Mutating a minibinder against a Paracoccus acetyltransferase

The binder covers a largely nonpolar helix face on a GNAT family acetyltransferase from Paracoccus, along with a nearby lysine and a glycine-rich loop. Everything said here about structure and binding comes from computed predictions, not measurements.

Target sequence: MIRLQPIGHKDRDRVNHIAVLPEQEPFCGSIAQHFDDPRPNFDFHVVLRDDQPVGFFKIDRDYRAEYPFALPDELGLRGVMIDRREQGKGTGKAAMAALLPYLSQQYPQASSVALTVNEVNPLARAVYLAAGFIDTGEMFHGGRISAQHIMRLALKG

Starting binder: MSSDDRVLLRVRYYDASDGEEKVYELPVSRESAEEIVRNHDGSYKFRMPFDDGSYLEIEVIPR

In silico complex, binder last:
């Protein structure tokens, strides 16, 4: 059973084993990079399978400060990682399907959550569509790897 | 890039909870389409199943 749970910066040892494939790391980073980032606007969350940490993601509470396409009261979904030993088991889709009820509860003032997905990663884009994200049709060109599709999930309504 | 360089991914999402299907058509680069096929053992059509009986069906539509 997949559950989502907040974690704090003191919980690094719970997630420190989570690693994506080396070719995925430029897209989502590493646990070390996320925990060493001093910015105060990131909330950390864990993906649990049967109470075992198998994934990680960040919620950027100040997404508009860095990304001009972000709407007011919009969260950013960043740093999405599924441990490489858990990939191919539907874990990522199950985690994304749980996002709407989870984020609505954790962030009752937020109106939406947005993400960017590199155009060279269309399978990830397909997973986000299945999870209910809307493809906005807009592109963000500030990424180092490729142009990125901007996708959005409404949290209110 | 000309329209001849884009390849179509047809994505069919089947939702087991209500039996409904959604279809998306995503234009992708030829390079991305070739990588997808290569990473799926040469298959142009495959499914990504989920624990609840839902699935995504991915089809690379060659030109």
């Amino acid at each position: 059973m997949i559950r989502l749970q907040p974690i704090g910066h003191k919980d690094r040892d719970r997630v420190n084993h989570i690693a994506v494939l080396p070719e995925q790391e430029p897209f989502c980073g590493s646990i070390a990079q996320h925990f060493d980032d001093p910015r105060p606007n990131f909330d950390f969350h864990v993906v649990l399978r049967d109470d075992q940490p198998v994934g990680f993601f960040k919620i950027d509470r100040d997404y508009r400060a860095e990304y001009p396409f972000a709407l007011p009261d919009e969260l950013g979904l960043r740093g999405v990682m599924i441990d490489r030993r858990e990939q191919g088991k539907g874990t990522g889709k199950a985690a994304m399907a749980a996002l709407l009820p989870y984020l609505s509860q954790q962030y009752p003032q937020a109106s939406s959550v947005a993400l960017t997905v590199n155009e060279v990663n269309p399978l990830a884009r397909a997973v986000y569509l299945a999870a209910g994200f809307i493809d906005t049709g807009e592109m963000f060109h500030g990424g180092r790897i490729s142009a990125q599709h901007i996708m959005r999930l409404a949290l209110k309504g | 890039m000309s329209s001849d360089d884009r390849v179509l991914l047809r994505v069919r999402y089947y939702d087991a909870s209500d039996g409904e299907e959604k279809v998306y058509e995503l234009p992708v680069s030829r390079e991305s389409a070739e990588e997808i096929v290569r990473n799926h053992d040469g298959s142009y059509k495959f499914r990504m199943p989920f624990d609840d009986g839902s699935y995504l069906e991915i089809e690379v539509i060659p030109r």

Residues numbered up to 63 are the binder's unless stated otherwise; higher numbers are the target's. Initially, the binder's sheet lies across Pro122, Leu123, Arg125, Ala126, Val127, Leu129 and Ala130. Each mutant is made from, and compared with, the best design so far, called the working design.

1. Is it worth changing tyrosine 13 to leucine and serine 32 to arginine? Tyr13 hydrogen-bonds to Lys93 and rests against it and Ala130; Ser32 grazes Glu119 and Val120. Prediction: probably not; binding is expected to fall sharply. No reliable binding pose emerges. Losing the tyrosine hydroxyl or crowding the interface with arginine could be responsible. The starting binder stays.

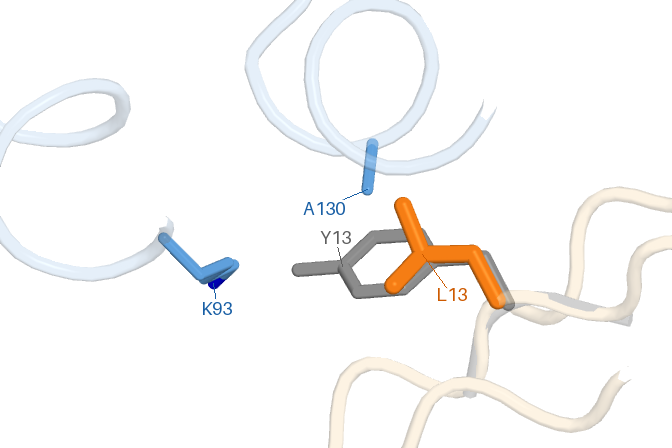
Tyrosine 13 to leucine, overlaid on the earlier pose near Lys93 and Ala130, with the old side chain gray, the new one orange and target residues blue. In every panel, a dashed line is a polar contact in that particular model; the description keeps to bonds found in a majority of the models.

2. Would aspartate 41 to glycine with proline 49 to asparagine be a gain or a loss? Asp41, in a loop, has no lasting target contact; Pro49, in the third strand, brushes Gly90. Prediction: a loss. The binder's placement becomes uncertain, which such sparse contacts do not explain. Neither mutation is kept.

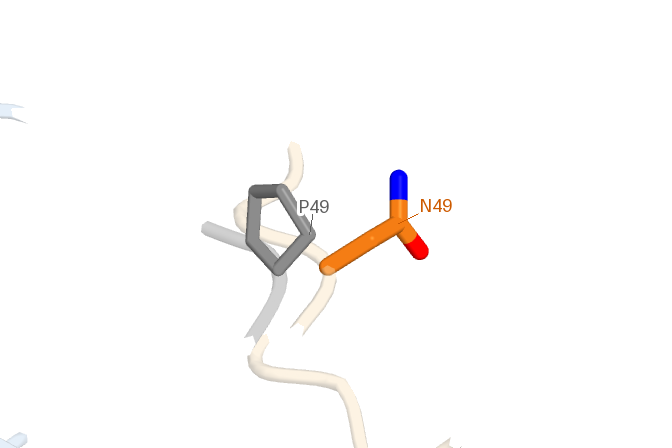
Proline 49 to asparagine, overlaid on the earlier pose, with no target residue close enough to show.

3. How do tyrosine 24 to tryptophan, methionine 48 to phenylalanine and proline 49 to serine rate together? These strand residues respectively lie against Leu129, skim Val127 and brush Gly90. Prediction: beneficial, most likely; this becomes the working design. Trp24 stays on Leu129, Phe48 meets Leu123 and Ser49 grazes Gly88. The binder shifts: Val28 moves from Pro122 to Glu119, Ser29 forms hydrogen bonds to Glu119, Ile36 leaves Leu123 and Phe50 leaves Lys93. Larger aromatic surfaces may cover the leucines better, but no single mutation can be credited.

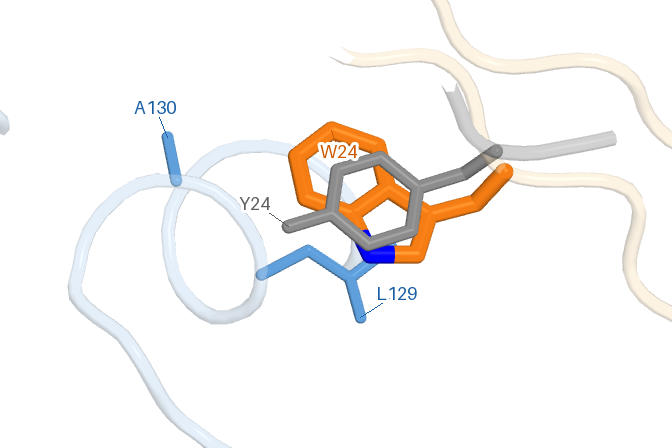
Tyrosine 24 to tryptophan, beside target Leu129 and Ala130.

4. Does aspartate 15 to glycine with glutamate 35 to leucine improve on the working design? Asp15, in the first strand, just reaches Lys93; Glu35, in the helix, leans on Val120. Prediction: no, modelled binding declines, and the mutant is dropped. Neither replacement holds a target contact, although Phe50 regains Lys93. Leucine may lack glutamate's reach, and glycine may loosen the strand.

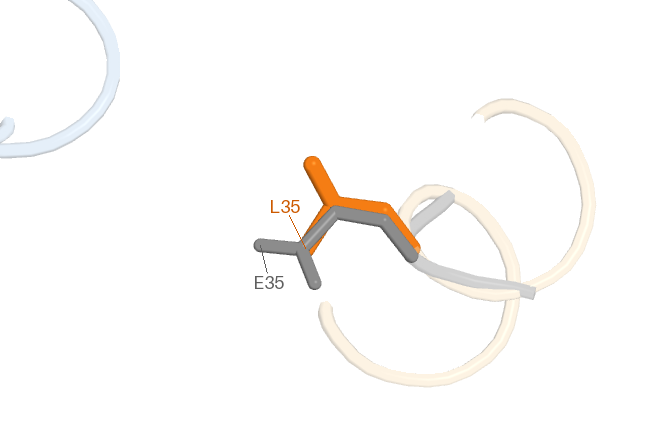
Glutamate 35 to leucine, with the old binder overlaid on the new pose and no target residue near enough to draw.

5. Does binding get worse or better with valine 11 to tryptophan and valine 28 to tyrosine? These strand valines touch Ala126 and Glu119, respectively. Prediction: much worse, most likely, so both valines stay. The mutant finds no convincing placement, perhaps because bulky rings hold the sheet away from the target helix.

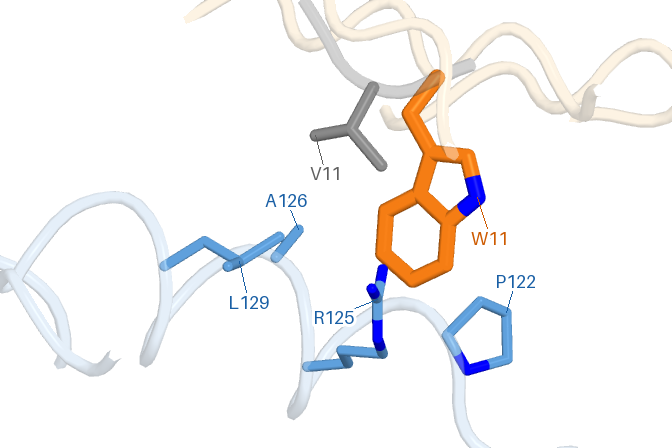
Valine 11 to tryptophan, among target Pro122, Arg125, Ala126 and Leu129.

6. With aspartate 15 to asparagine and phenylalanine 48 to lysine, is binding tightened or loosened? Asp15 grazes Lys93, and Phe48 covers Leu123. Prediction: greatly loosened, by the look of it, and neither mutation is kept. The pose is unreliable. Burying a charged lysine against leucine is probably costly, and asparagine removes a negative charge near Lys93.

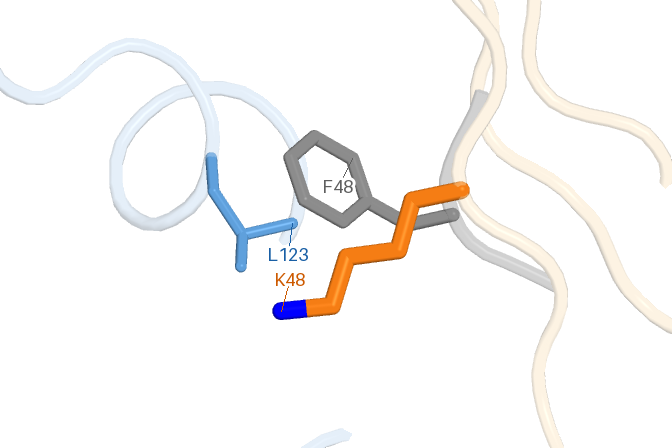
Phenylalanine 48 to lysine, overlaid on the earlier pose beside target Leu123.

7. Is it worth changing glutamate 35 to aspartate and aspartate 52 to glutamine? Glu35 rests on Val120, while loop residue Asp52 forms a salt bridge with Lys93. Prediction: probably not; a steep fall in binding is expected, and the working design stands. No dependable complex emerges. Glutamine cannot preserve the charge pair, and the shorter aspartate may miss Val120.

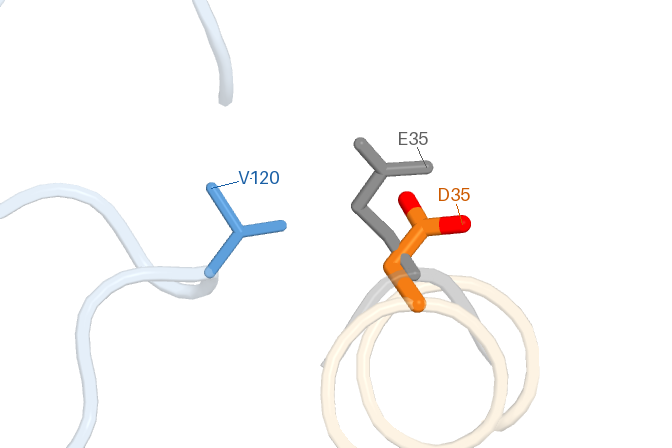
Glutamate 35 to aspartate, beside target Val120.

8. Would tryptophan 24 to tyrosine, isoleucine 36 to tryptophan and aspartate 52 to glutamate be a gain or a loss? Trp24 covers Leu129, helical Ile36 touches Val120 and Pro122, and Asp52 pairs with Lys93. Prediction: a large loss, so none is adopted. The binder has no clear placement. Although the negative charge survives, its longer reach, crowding at position 36 or reduced coverage of Leu129 could all contribute.

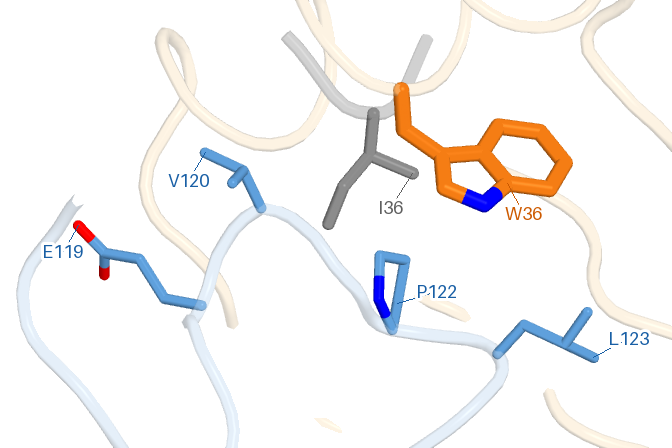
Isoleucine 36 to tryptophan, near target Glu119, Val120, Pro122 and Leu123.

9. How do tryptophan 24 to tyrosine, isoleucine 36 to tyrosine and phenylalanine 46 to tryptophan rate? Trp24 meets Leu129, Ile36 meets Val120 and Pro122, and Phe46, in the third strand, skims Pro122. Prediction: very harmful, most likely; the mutant is discarded. Its pose is again uncertain. Both aromatic replacements of Ile36 accompany losses, suggesting limited room, but both mutants also give up Trp24.

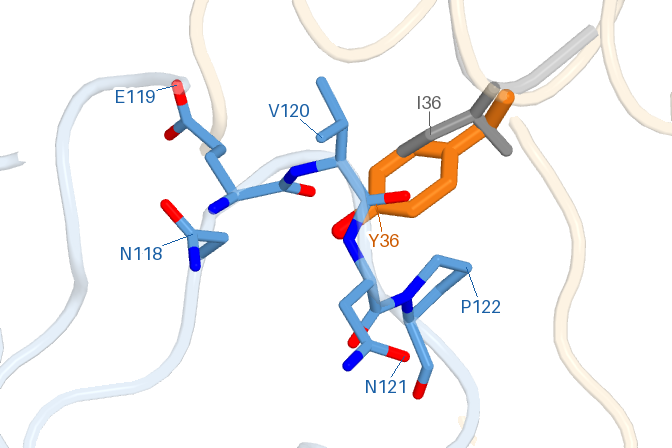
Isoleucine 36 to tyrosine, overlaid on the earlier pose along target Asn118 through Pro122.

10. Does phenylalanine 50 to leucine with aspartate 51 to glycine improve on the working design? In this binder loop, Phe50 lies on Gly90 and Asp51 brushes Gly88 and Lys89. Prediction: yes, modelled binding improves greatly, and both mutations are carried forward. Leu50 makes a backbone-to-backbone hydrogen bond with Gly90, while Gly51 lightly touches Gly88 through Gly90. Ser54 also settles against Lys93, and Ile58 against Ala126. A smaller side chain and a flexible glycine plausibly let the loops approach each other.

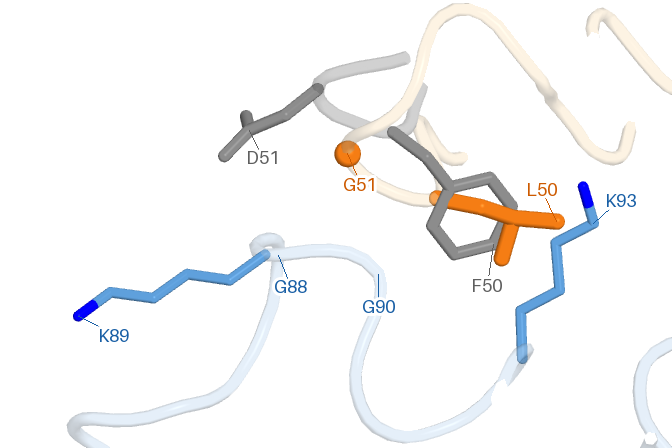
Phenylalanine 50 to leucine and aspartate 51 to glycine, facing target Gly88, Lys89, Gly90 and Lys93.

11. Does binding get worse or better with tryptophan 24 to phenylalanine and asparagine 39 to methionine? Trp24 rests on Leu129; helical Asn39 has no persistent target partner. Prediction: far worse, most likely, and neither is retained. Phe24 still meets Leu129, and Met39 grazes the target's Phe27 and Val120. Leu26 gains Leu129 and Gly51 forms a backbone hydrogen bond with Gly88, but Val11 loses Leu129 and Ile58 loses Ala126. Poorer sheet packing may outweigh the additions.

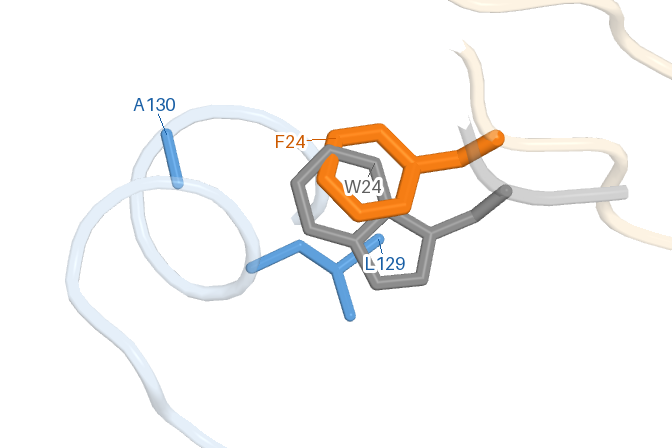
Tryptophan 24 to phenylalanine, beside target Leu129 and Ala130.

12. With leucine 26 to methionine and aspartate 52 to alanine, is binding tightened or loosened? Leu26, in the second strand, lies against Arg125; Asp52 pairs with Lys93. Prediction: much loosened, apparently, so the working design stands. Met26 keeps Arg125, but Ala52 has no stable contact. Tyr13 replaces Ser54 against Lys93, while Val11 leaves Leu129 and Ile58 leaves Ala126. The missing salt bridge is a likely contributor.

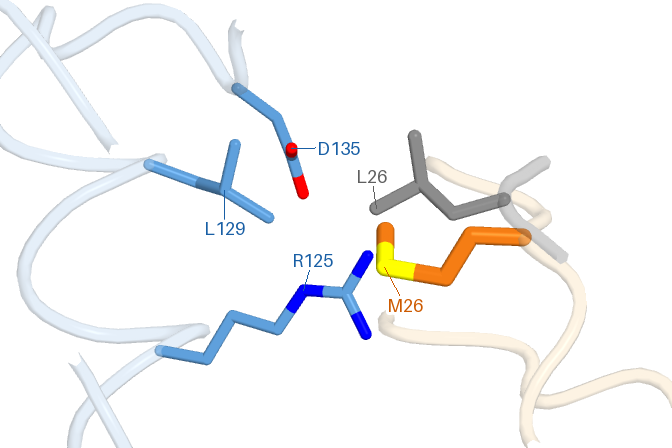
Leucine 26 to methionine, near target Arg125, Leu129 and Asp135.

13. Is it worth changing serine 29 to alanine, glycine 51 to alanine and aspartate 52 to phenylalanine? Ser29, in the second strand, hydrogen-bonds to Glu119, Gly51 skims Gly88 through Gly90, and Asp52 pairs with Lys93. Prediction: probably not; binding is expected to drop sharply, and the mutant is set aside. None of the replacements holds a contact. The binder shifts, bringing Val28 and Ser32 onto Pro122 and breaking Asp15's salt bridge with Lys93. Losing polar anchors at both ends of the site may let it slide.

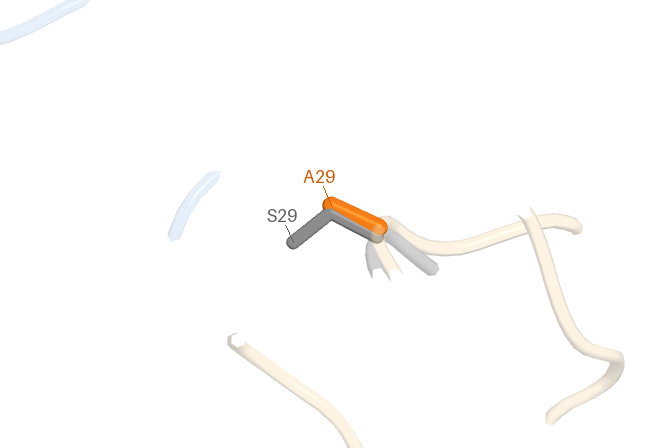
Serine 29 to alanine, with the old binder overlaid on the new pose and no target residue within drawing distance.

14. Would tryptophan 24 to tyrosine, serine 32 to glutamine and glutamate 35 to alanine be a gain or a loss? Trp24 covers Leu129, Ser32 touches and hydrogen-bonds to Glu119, and Glu35 leans on Val120. Prediction: a large loss; nothing is carried forward. No trustworthy pose remains. Glutamine may be too long for this spot on the binder's helix, while the other mutations reduce packing surface.

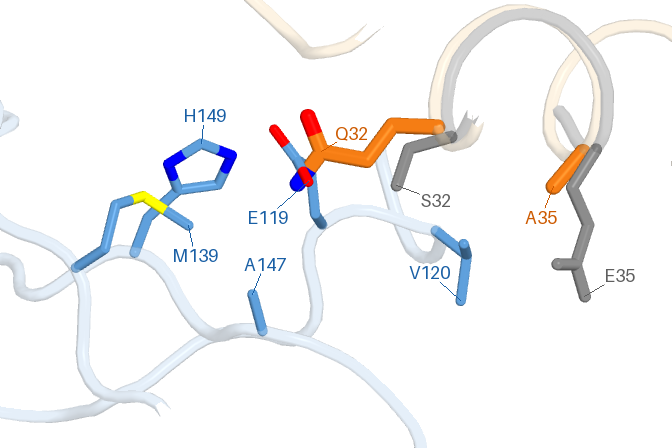
Serine 32 to glutamine and glutamate 35 to alanine, overlaid on the earlier pose near target Glu119, Val120 and His149.

15. How do proline 27 to isoleucine and serine 32 to alanine rate? The binder's Pro27, in the second strand, grazes Arg125 and His149; Ser32 hydrogen-bonds to Glu119. Prediction: beneficial, most likely, and both join the working design. Ile27 makes a backbone hydrogen bond to Arg125, and Ala32 stays against Glu119 without serine's bond. Val11 loses its packing with Leu129, as does Ser54 with Lys93. Removing proline may free the strand to meet Arg125, and small size seems to matter more than a hydroxyl at position 32.

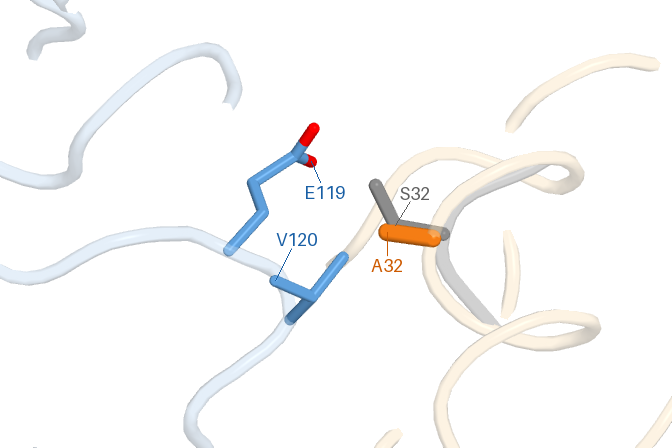
Serine 32 to alanine, beside target Glu119 and Val120.

16. Do leucine 8 to arginine, tryptophan 24 to phenylalanine and serine 54 to aspartate improve on the working design? Leu8, in the first strand, has no regular target contact, Trp24 covers Leu129, and loop residue Ser54 hydrogen-bonds to Lys93. Prediction: no, computed binding declines steeply, so all are dropped. Arg8 finds no partner and Phe24 keeps Leu129. Asp54 gains a salt bridge with Lys93 as Asp52 loses its own, suggesting that the acids compete.

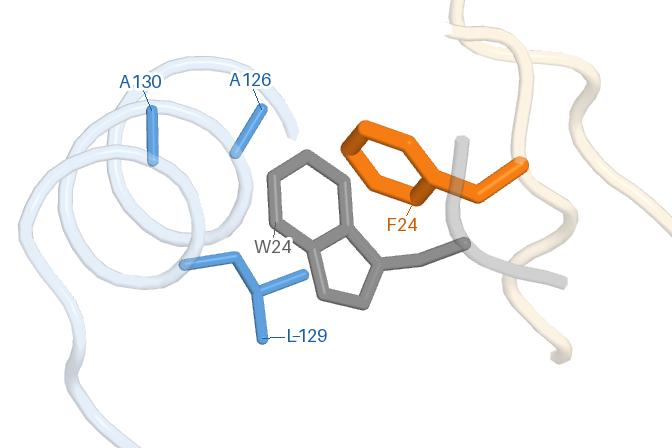
Tryptophan 24 to phenylalanine, near target Ala126, Leu129 and Ala130.

17. Does binding get worse or better with only leucine 8 to arginine and tryptophan 24 to phenylalanine? As before, Leu8 lacks a target partner and Trp24 rests on Leu129. Prediction: much worse, most likely, leaving the working design unchanged. Arg8 remains unengaged and Phe24 touches Leu129; Leu9 gains Pro122 while Val11 loses Ala126. The predicted loss therefore does not require Asp54. The smaller ring is the likelier cause, since mutant 11 shares it, though Arg8 may contribute.

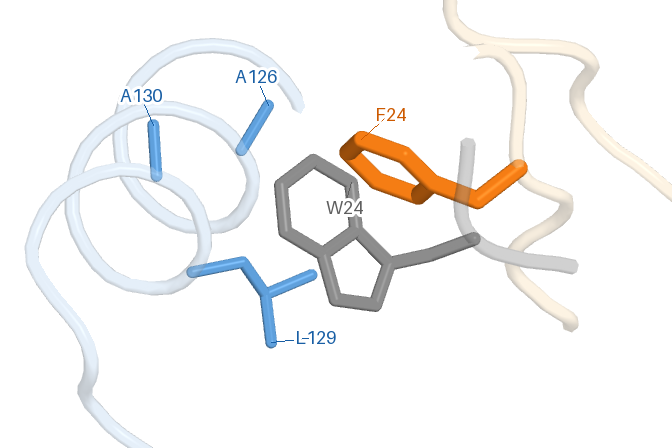
Tryptophan 24 to phenylalanine, facing target Ala126, Leu129 and Ala130.

The best design overall is mutant 15, which has a confidently modelled interface and is predicted to bind far better than the starting binder. Its accumulated replacements are Trp24, Ile27, Ala32, Phe48, Ser49, Leu50 and Gly51.

Final binder: MSSDDRVLLRVRYYDASDGEEKVWELIVSREAAEEIVRNHDGSYKFRFSLGDGSYLEIEVIPR

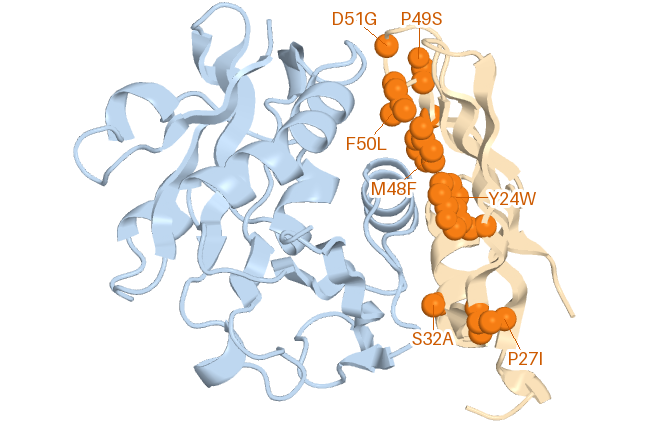
The final complex, with the target pale blue, the binder pale orange and side chains that differ from the start as orange spheres.

The predictions favor a nonpolar sheet face fitted to the target helix. Large aromatics suit its leucines, with Trp24 on Leu129 and Phe48 on Leu123, while aliphatic Val11, Leu56 and Ile58 surround Ala126. Tyr13 covers Ala130, Leu26 spans Arg125 and Leu129, and Phe46 meets Pro122. On the binder's helix, they favor a small residue at position 32, with Glu35 and Ile36 against Val120.

Around this core, the predictions favor polar anchors: acidic Asp15 and Asp52 plus the Ser54 hydroxyl for Lys93, Ser29 for Glu119, and backbone hydrogen bonds from Ile27 to Arg125 and from Leu50, beside a flexible Gly51, to Gly90. They argue against bulky replacements at positions 11, 28, 32 and 36, a smaller ring at 24, a positive charge at 48, and giving up Glu35 or Asp52. Because every mutant combines mutations, these preferences for individual positions remain inferences.